The target is a putative N-acetyltransferase from an unclassified member of the Methanomassiliicoccales. The site spans a helix, neighbouring strands and several loops, mixing hydrophobic side chains with charged ones.

Target sequence: MGVWNEQIVHIRKAVLTDMDELLAIEQACFGNERFDQLVLRNVIVTEGFESFIAHDDAQLVGSAMIYHDKNHGESRIVSIAVMPGRRGKGDGRRFLECLEERALYAGSHRIGLEVRMTNVPAINLYLTSGYEVLGRIHNYFGMGQDALYMEKPLGPM

The binder is a nanobody, starting from this sequence: EVQLVESGGGLVQAGGSLRLSCAASGFFSSIAIMTWYRQAPGKEREWVAAISSNGNPTYADSVKGRFTISRDNSKNTVYLQMNSLKPEDTAVYYCNVENLGGTRGVGEYWGQGTQVTVSS

A model of the two together, with the target as the first chain:
Amino acid sequence: MGVWNEQIVHIRKAVLTDMDELLAIEQACFGNERFDQLVLRNVIVTEGFESFIAHDDAQLVGSAMIYHDKNHGESRIVSIAVMPGRRGKGDGRRFLECLEERALYAGSHRIGLEVRMTNVPAINLYLTSGYEVLGRIHNYFGMGQDALYMEKPLGPM
Amino acid sequence: EVQLVESGGGLVQAGGSLRLSCAASGFFSSIAIMTWYRQAPGKEREWVAAISSNGNPTYADSVKGRFTISRDNSKNTVYLQMNSLKPEDTAVYYCNVENLGGTRGVGEYWGQGTQVTVSS
């Protein structure tokens, strides 16, 4: 049967044996600002954090990381990274939707992030996904490198 | 601009206790991981315990039940209570903070280390 299948991106929780692929994603996406192995290990093993990796068959798609602050009922996106060869295929939105579902499961009523003012594609993804800019943090990433704080309310409390 | 100062190390007999402190100054993000590592002479650095911003601890198997990590957010201080100490716990203990708020560039910071020596 000659059925054409859509690409299927599988997102799952990352584990320590994924470290080589996670490091490859960091190198490809962030260069000198990449998280190192110590950071990635901590995000995988530390309570309150969740780390995710995604593939399309054998092709590495990207990773995402989130923190759940149960004391305040809020989750914070730490990272969404899509491999350069995968961009433009909606994978950033797939990760964002996954992280929002995880935040709801964790009991969060809000999900937020800080993003560089210069990262227009990420800002546009968040705006079109229902996030609002709630603040600007002057020089957050260094001189002249402001951050926007963006946040989205989540489902019934 | 985060500075970390460890204290509380020293010489102790096996079976004894020590409490390490890591006092932090400077900027913390709303999401951070504070971690104790240790390094014995001639060995690789070993992850010991970590605590997230909301106070949830995680431990290496080698120290579970003997060590307790805690934090006092009002003082920006992390503690490591070490009980039932063994000679193999002898190491320089390092405090580490990873600011993970927002995106990259927030930073990773280390203290100078404090020596713990457990004699038999």

Nothing here has been made or tested, so every structure and binding outcome is a prediction. Numbering runs sequentially along each chain, with no antibody scheme. Each round edits the template, the best design so far. Edited residues are always the binder's, and the residues they touch are the target's.

How should we characterise S52T, G101P and T103V? In CDR2, S52 hydrogen-bonds to the backbone of E47, while in CDR3, G101 and T103 graze Y140 and F141 respectively.

Predicted binding is impaired, so the template stays. T52 bonds to Y67 instead and P101 rests on V78, but the binder's I33 loses V43 and T46, which may outweigh those gains.

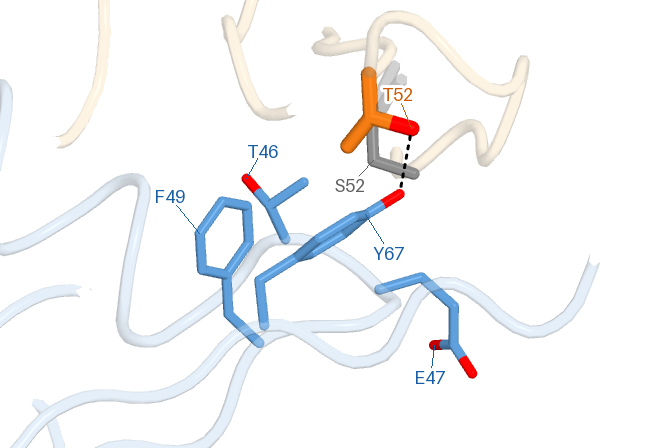
S52T near the target's E47 and Y67, with the old side chain gray, the new one orange and target residues blue. Only one of the repeated predictions is pictured each time, with dashes for its possible hydrogen bonds; the description keeps to bonds found in a majority of the models.

Do S53Y, P57N and G102N improve on the template? S53 only brushes Y67, P57 brushes E47, and G102 brushes Y140.

No, predicted binding declines sharply, and no convincing complex emerges. Such light contacts don't explain it, though replacing proline and glycine could reshape the loops.

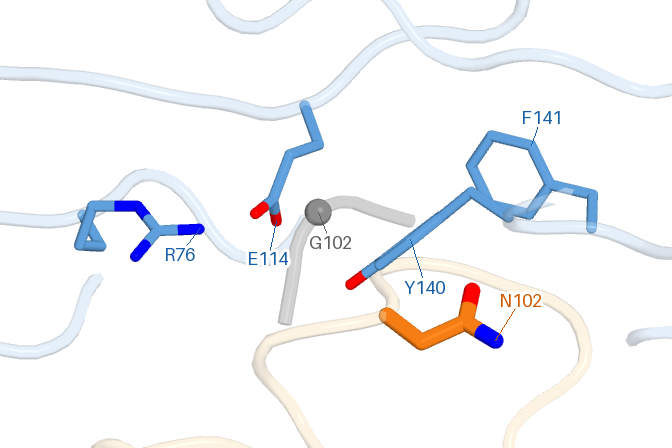
G102N laid onto the template's pose, near the target's E114, Y140 and F141.

If we swap in F27I, S29T and S52R, does the binder hold on differently? In CDR1, F27 has no steady partner and S29 skims Y140. S52 has its bond to the E47 backbone.

Yes, it is predicted to lose much of its hold, with no reliable placement. Arginine may be too bulky for position 52, but the other edits could share the blame.

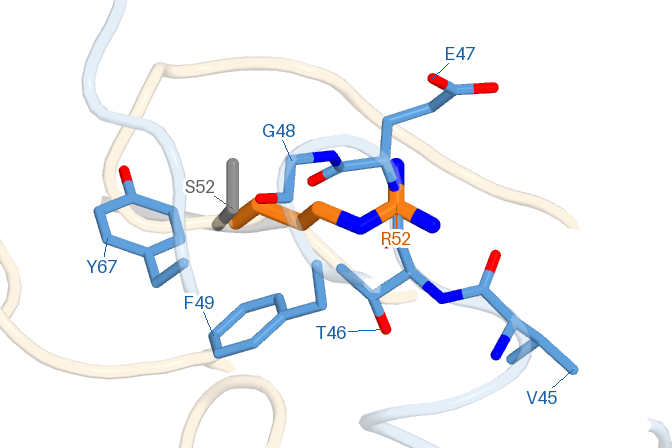
S52R laid onto the template's pose, near the target's T46, E47 and Y67.

On a budget that covers only improvements, do F27H, S30R and S52P qualify? F27 is free of the target, S30 hydrogen-bonds to R76, and S52 bonds to E47.

They qualify: predicted binding goes up, and all three enter the template. H27 still has no partner, R30 lies against R76 despite their like charges, and P52 nestles against T46 and Y67. The binder's I31 also gains F49, so closer packing around these aromatic rings may be the benefit.

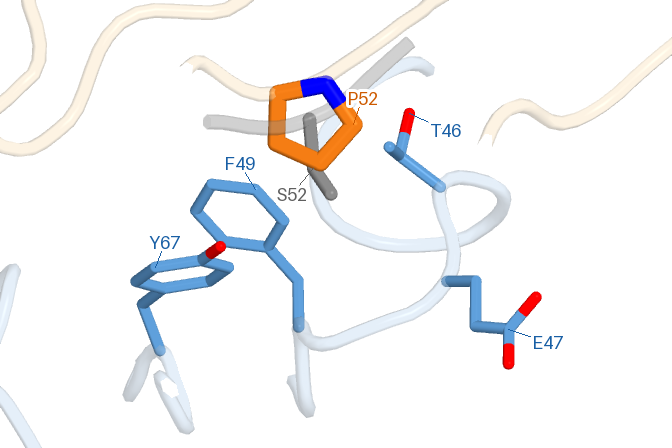
S52P among the target's T46, E47, F49 and Y67.

What is the outcome of N54S, T103V and R104G? N54 bonds to Y67 and D69, and T103 grazes F141. R104 forms a salt bridge with E26, bonds to S79 and lies against F30, E33 and F35.

Binding is predicted to weaken, and we keep the template. S54 trades D69 for N71, while V103 and G104 make no lasting contact. Giving up the arginine's network with little in return is a plausible cost.

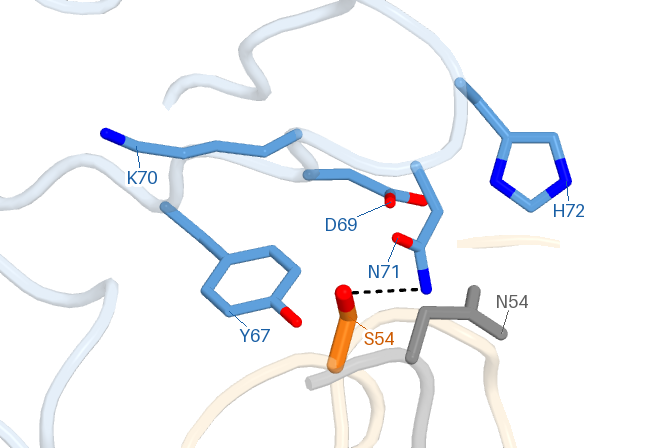
N54S beside the target's Y67, D69 and N71.

Do I31T, L100F and R104G bind better than the template? I31 sits against F49, Y67, R76 and V78, L100 touches F35 and F49, and R104 reaches E26 and its neighbours.

No, modelled binding declines. F100 adds V39, V43 and V78, and G104 makes a backbone bond to V78. But T31 loses F49 and V78, suggesting that the smaller, polar threonine covers this greasy patch poorly.

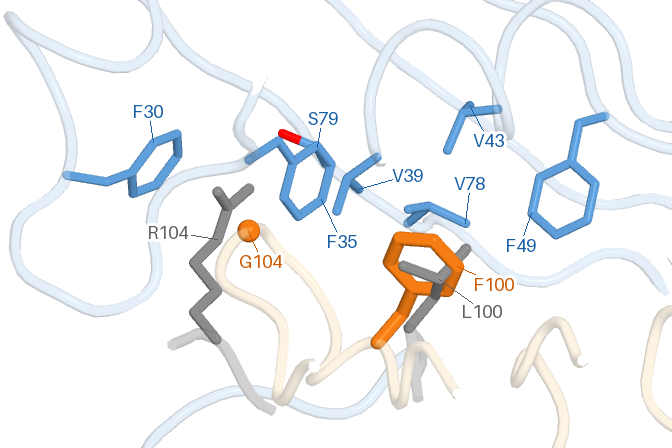
L100F and R104G near the target's F35, V39, V43, F49 and V78.

Would I31F and R104H change the binder's grip? I31 still occupies the patch by F49, and R104 still pairs with E26.

Yes, the predicted grip is far weaker. F31 keeps Y67 and R76 but loses F49 and V78, while H104 makes a hydrogen bond to E26 in place of the salt bridge. A flat ring may fit poorly where branched isoleucine sits, though either edit could be responsible.

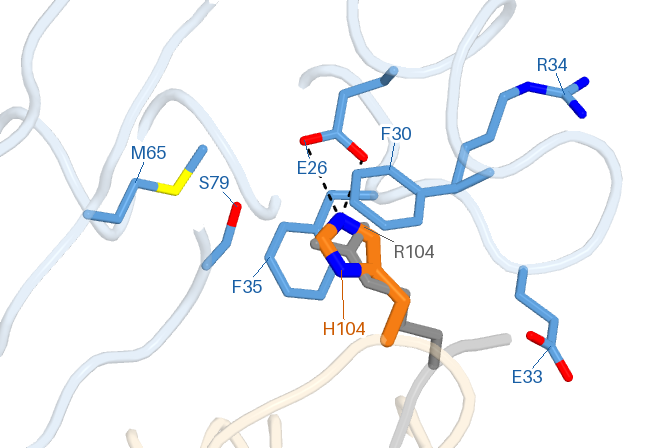
R104H near the target's E26, F30, E33 and F35.

Are L100F, G101P and R104G worth paying for? L100 touches F35 and F49, G101 skims E114 and Y140, and R104 retains its network around E26.

They are: computed binding rises, and this becomes the template. F100 spreads across F35, V39, V43, F49 and V78. P101 lies against Y140 and F141, G104 bonds to the V78 backbone, and the binder's T103 now reaches I77 and L113. Glycine probably lets CDR3 settle differently while proline braces it. The earlier round with L100F and R104G lacked P101 and also replaced I31, so either difference could matter.

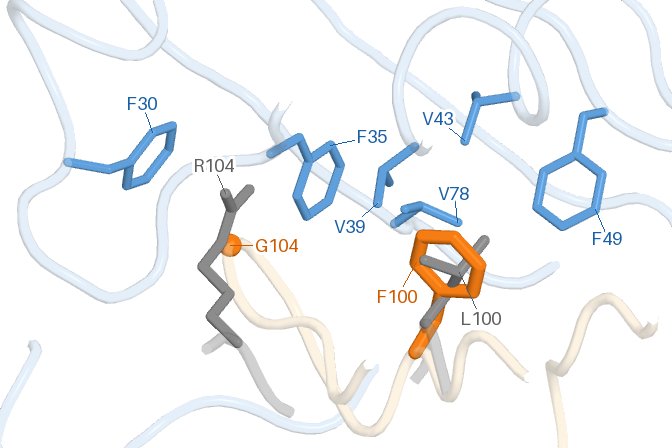
R104G and L100F, with the old binder laid onto the new pose, near the target's F35, F49 and V78.

How do P52T and N54S fare? P52 rests on T46 and Y67, and N54 bonds to Y67 and D69.

Predicted binding improves, and both edits carry forward. T52 touches F49 and bonds to Y67, while S54 bonds to Y67, D69 and N71. Small hydroxyl side chains seem to suit this polar edge. Both appeared in losing variants earlier, so their value may depend on the surrounding residues.

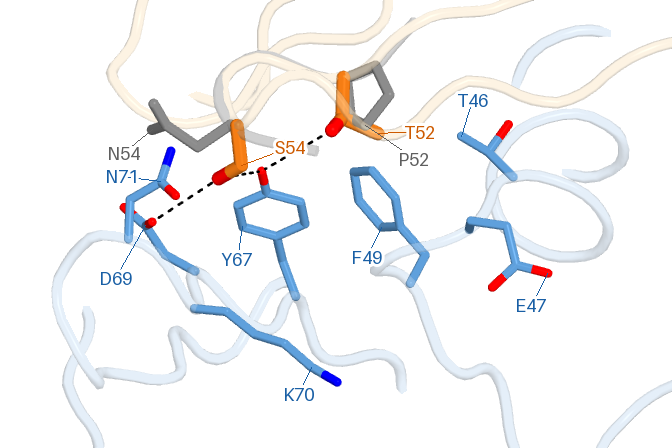
N54S and P52T near the target's F49, Y67, D69 and N71.

Do E98L and T103V beat the template? E98, in CDR3, touches V39 and bonds to N42. T103 sits against I77 and L113 and bonds to the E114 backbone through both its backbone and its hydroxyl.

No, predicted binding is on a par, so neither is kept. L98 gains L38 but cannot bond to N42, and V103 keeps the packing and backbone bond without the hydroxyl. Added hydrophobic contact may offset the lost bonds.

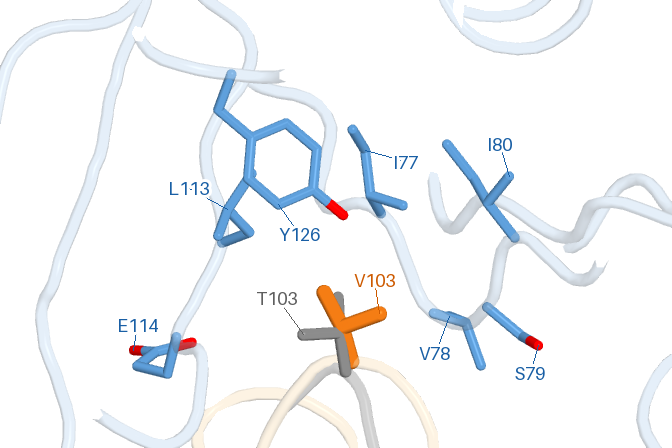
T103V near the target's I77, L113 and E114.

Does the hold change with I31T, N56S and T103V? I31 contacts F49, Y67 and R76, N56 leans on E47, and T103 is tucked against I77, L113 and E114.

Yes, the predicted hold drops steeply, leaving no trustworthy pose. T103V was tolerated in the previous round, so I31T is a suspect, though it is not isolated.

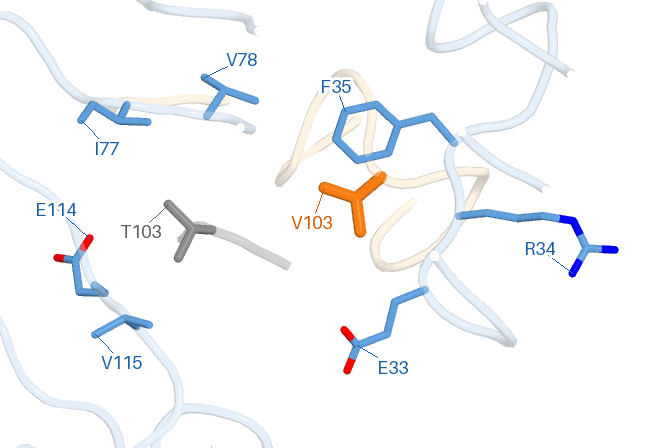
T103V laid onto the template's pose, near the target's I77, V78 and E114.

Do F28L and I31T earn a place in the budget? F28, in CDR1, has no steady target contact, and I31 sits against F49, Y67 and R76.

They don't: predicted binding falls a long way, again without a credible pose. Every variant carrying I31T has lost, which points to a need for hydrophobic packing there. F28 might also support the loop from within.

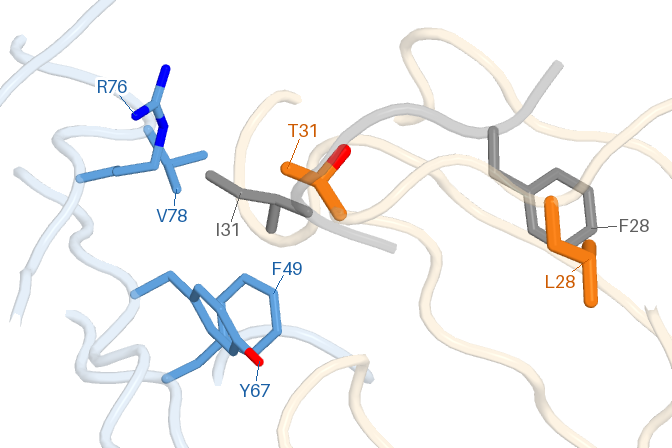
I31T and F28L laid onto the template's pose, near the target's F49, Y67 and R76.

What should we expect of H27F, S54D and P101R? H27 has no partner, S54 bonds to Y67, D69 and N71, and P101 lies against Y140 and F141.

Predicted binding is heavily impaired. F27 merely grazes Y140, and D54 brings a negative charge close to D69. R101 forms a salt bridge with E26 but abandons Y140 and F141. Charge repulsion and a rearranged CDR3 could both contribute.

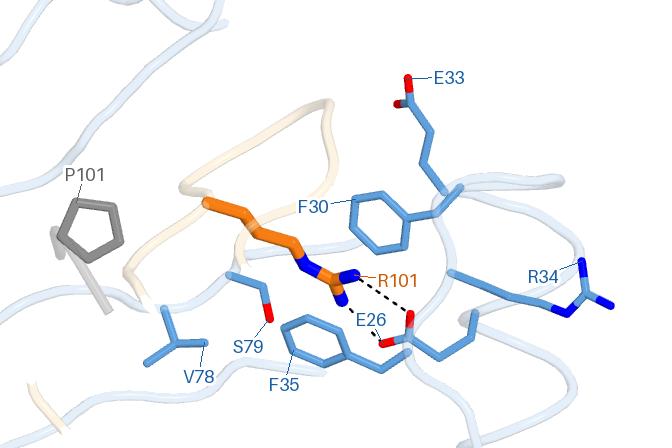
P101R, with the old binder laid onto the new pose, near the target's E26, F30 and F35.

Are E98L and G105V an advance on the template? E98 contacts V39 and N42, and G105 lightly touches E33 and F35.

No, computed binding is level, and the template stands. L98 again picks up L38, and V105 reaches F141. The binder's Y37 gains a bond to N42, perhaps compensating for the one the glutamate made.

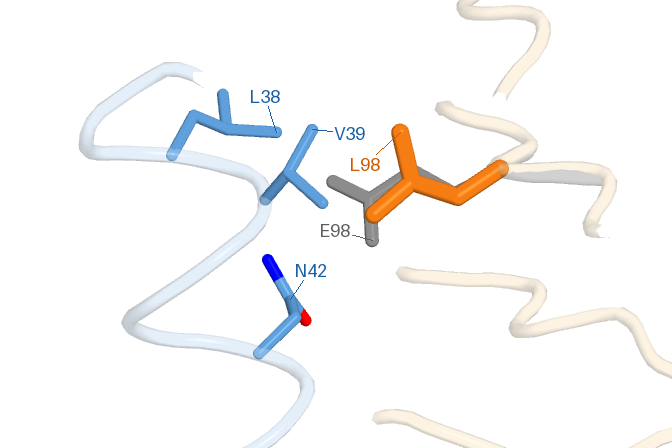
E98L beside the target's L38, V39 and N42.

With N56S and G105V swapped in, is the grip any different? N56 leans on E47, and G105 skims E33 and F35.

Not really; it is predicted to be much the same, so neither is adopted. S56 still touches E47 and V105 makes only glancing contacts. Both positions appear tolerant, although CDR2 sheds bonds to Y67 and D69.

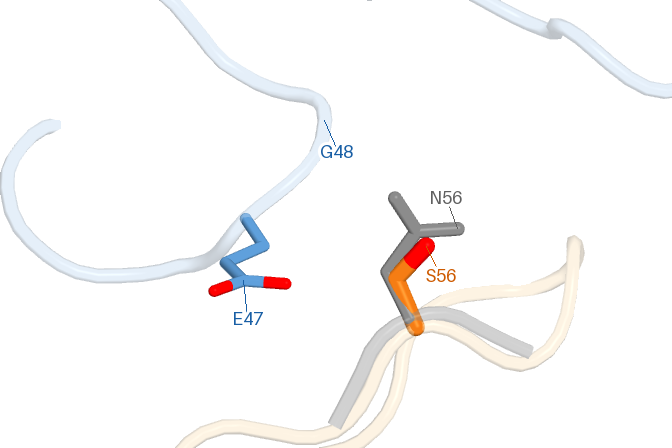
N56S beside the target's E47 and G48.

Would I31K, T58S and G104F justify the expense? I31 sits against F49, Y67 and R76. T58 touches T46 and bonds to the E47 backbone, and G104 grazes E33, V78 and R116.

They wouldn't: predicted binding drops sharply. K31 gains a salt bridge with E114 but loses F49, and S58 loses T46. F104 finds F30 and F141, among others, yet the binder's T103 leaves I77 and L113, suggesting that the ring displaces the loop.

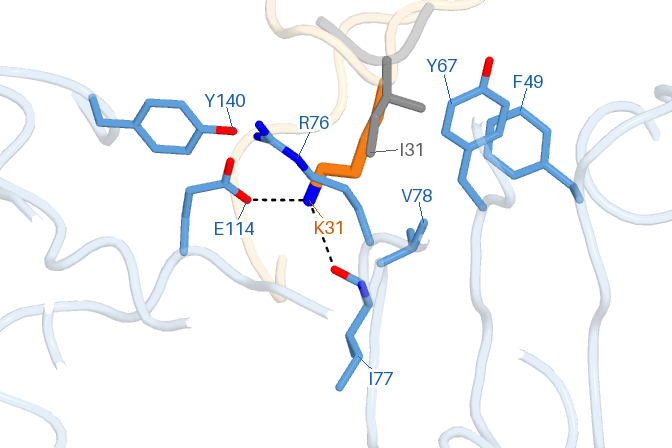
I31K near the target's F49, Y67, R76 and E114.

The best design carries F27H, S30R, S52T, N54S, L100F, G101P and R104G. It is predicted to bind far better than the start, with a confidently modelled interface.

Final sequence: EVQLVESGGGLVQAGGSLRLSCAASGHFSRIAIMTWYRQAPGKEREWVAAITSSGNPTYADSVKGRFTISRDNSKNTVYLQMNSLKPEDTAVYYCNVENFPGTGGVGEYWGQGTQVTVSS

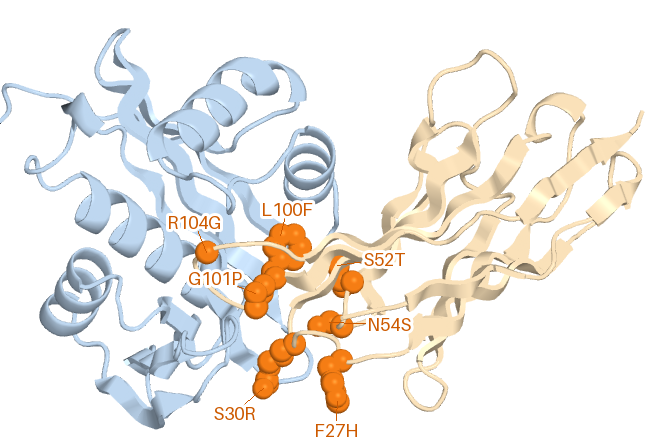
The final complex, with the target pale blue, the binder pale orange and side chains that differ from the start as orange spheres.

So what does this target want? The predictions favor hydrophobic cover around its F49: isoleucines at binder positions 31 and 33, and phenylalanine at 100 reaching on to the target's F35, V39, V43 and V78. With that phenylalanine, they favor proline at 101 against the target's Y140 and F141, and glycine at 104, which seems to let the binder's T103 settle by the target's I77, L113 and E114.

In CDR2, small hydroxyl residues at 52 and 54 suit the target's Y67, D69 and N71. The binder's R30 pairs with the target's E74, and its unedited T35, Y37, W47 and W110 line the target's helix from L38 to V45. Binder positions 56, 98 and 105 look more forgiving.

The predictions argue against replacing the binder's I31 with threonine, phenylalanine or lysine, placing an acid beside the target's D69, or putting a bulky ring at 104. These edits all came in groups, so the preferences are inferences, and they are best applied together.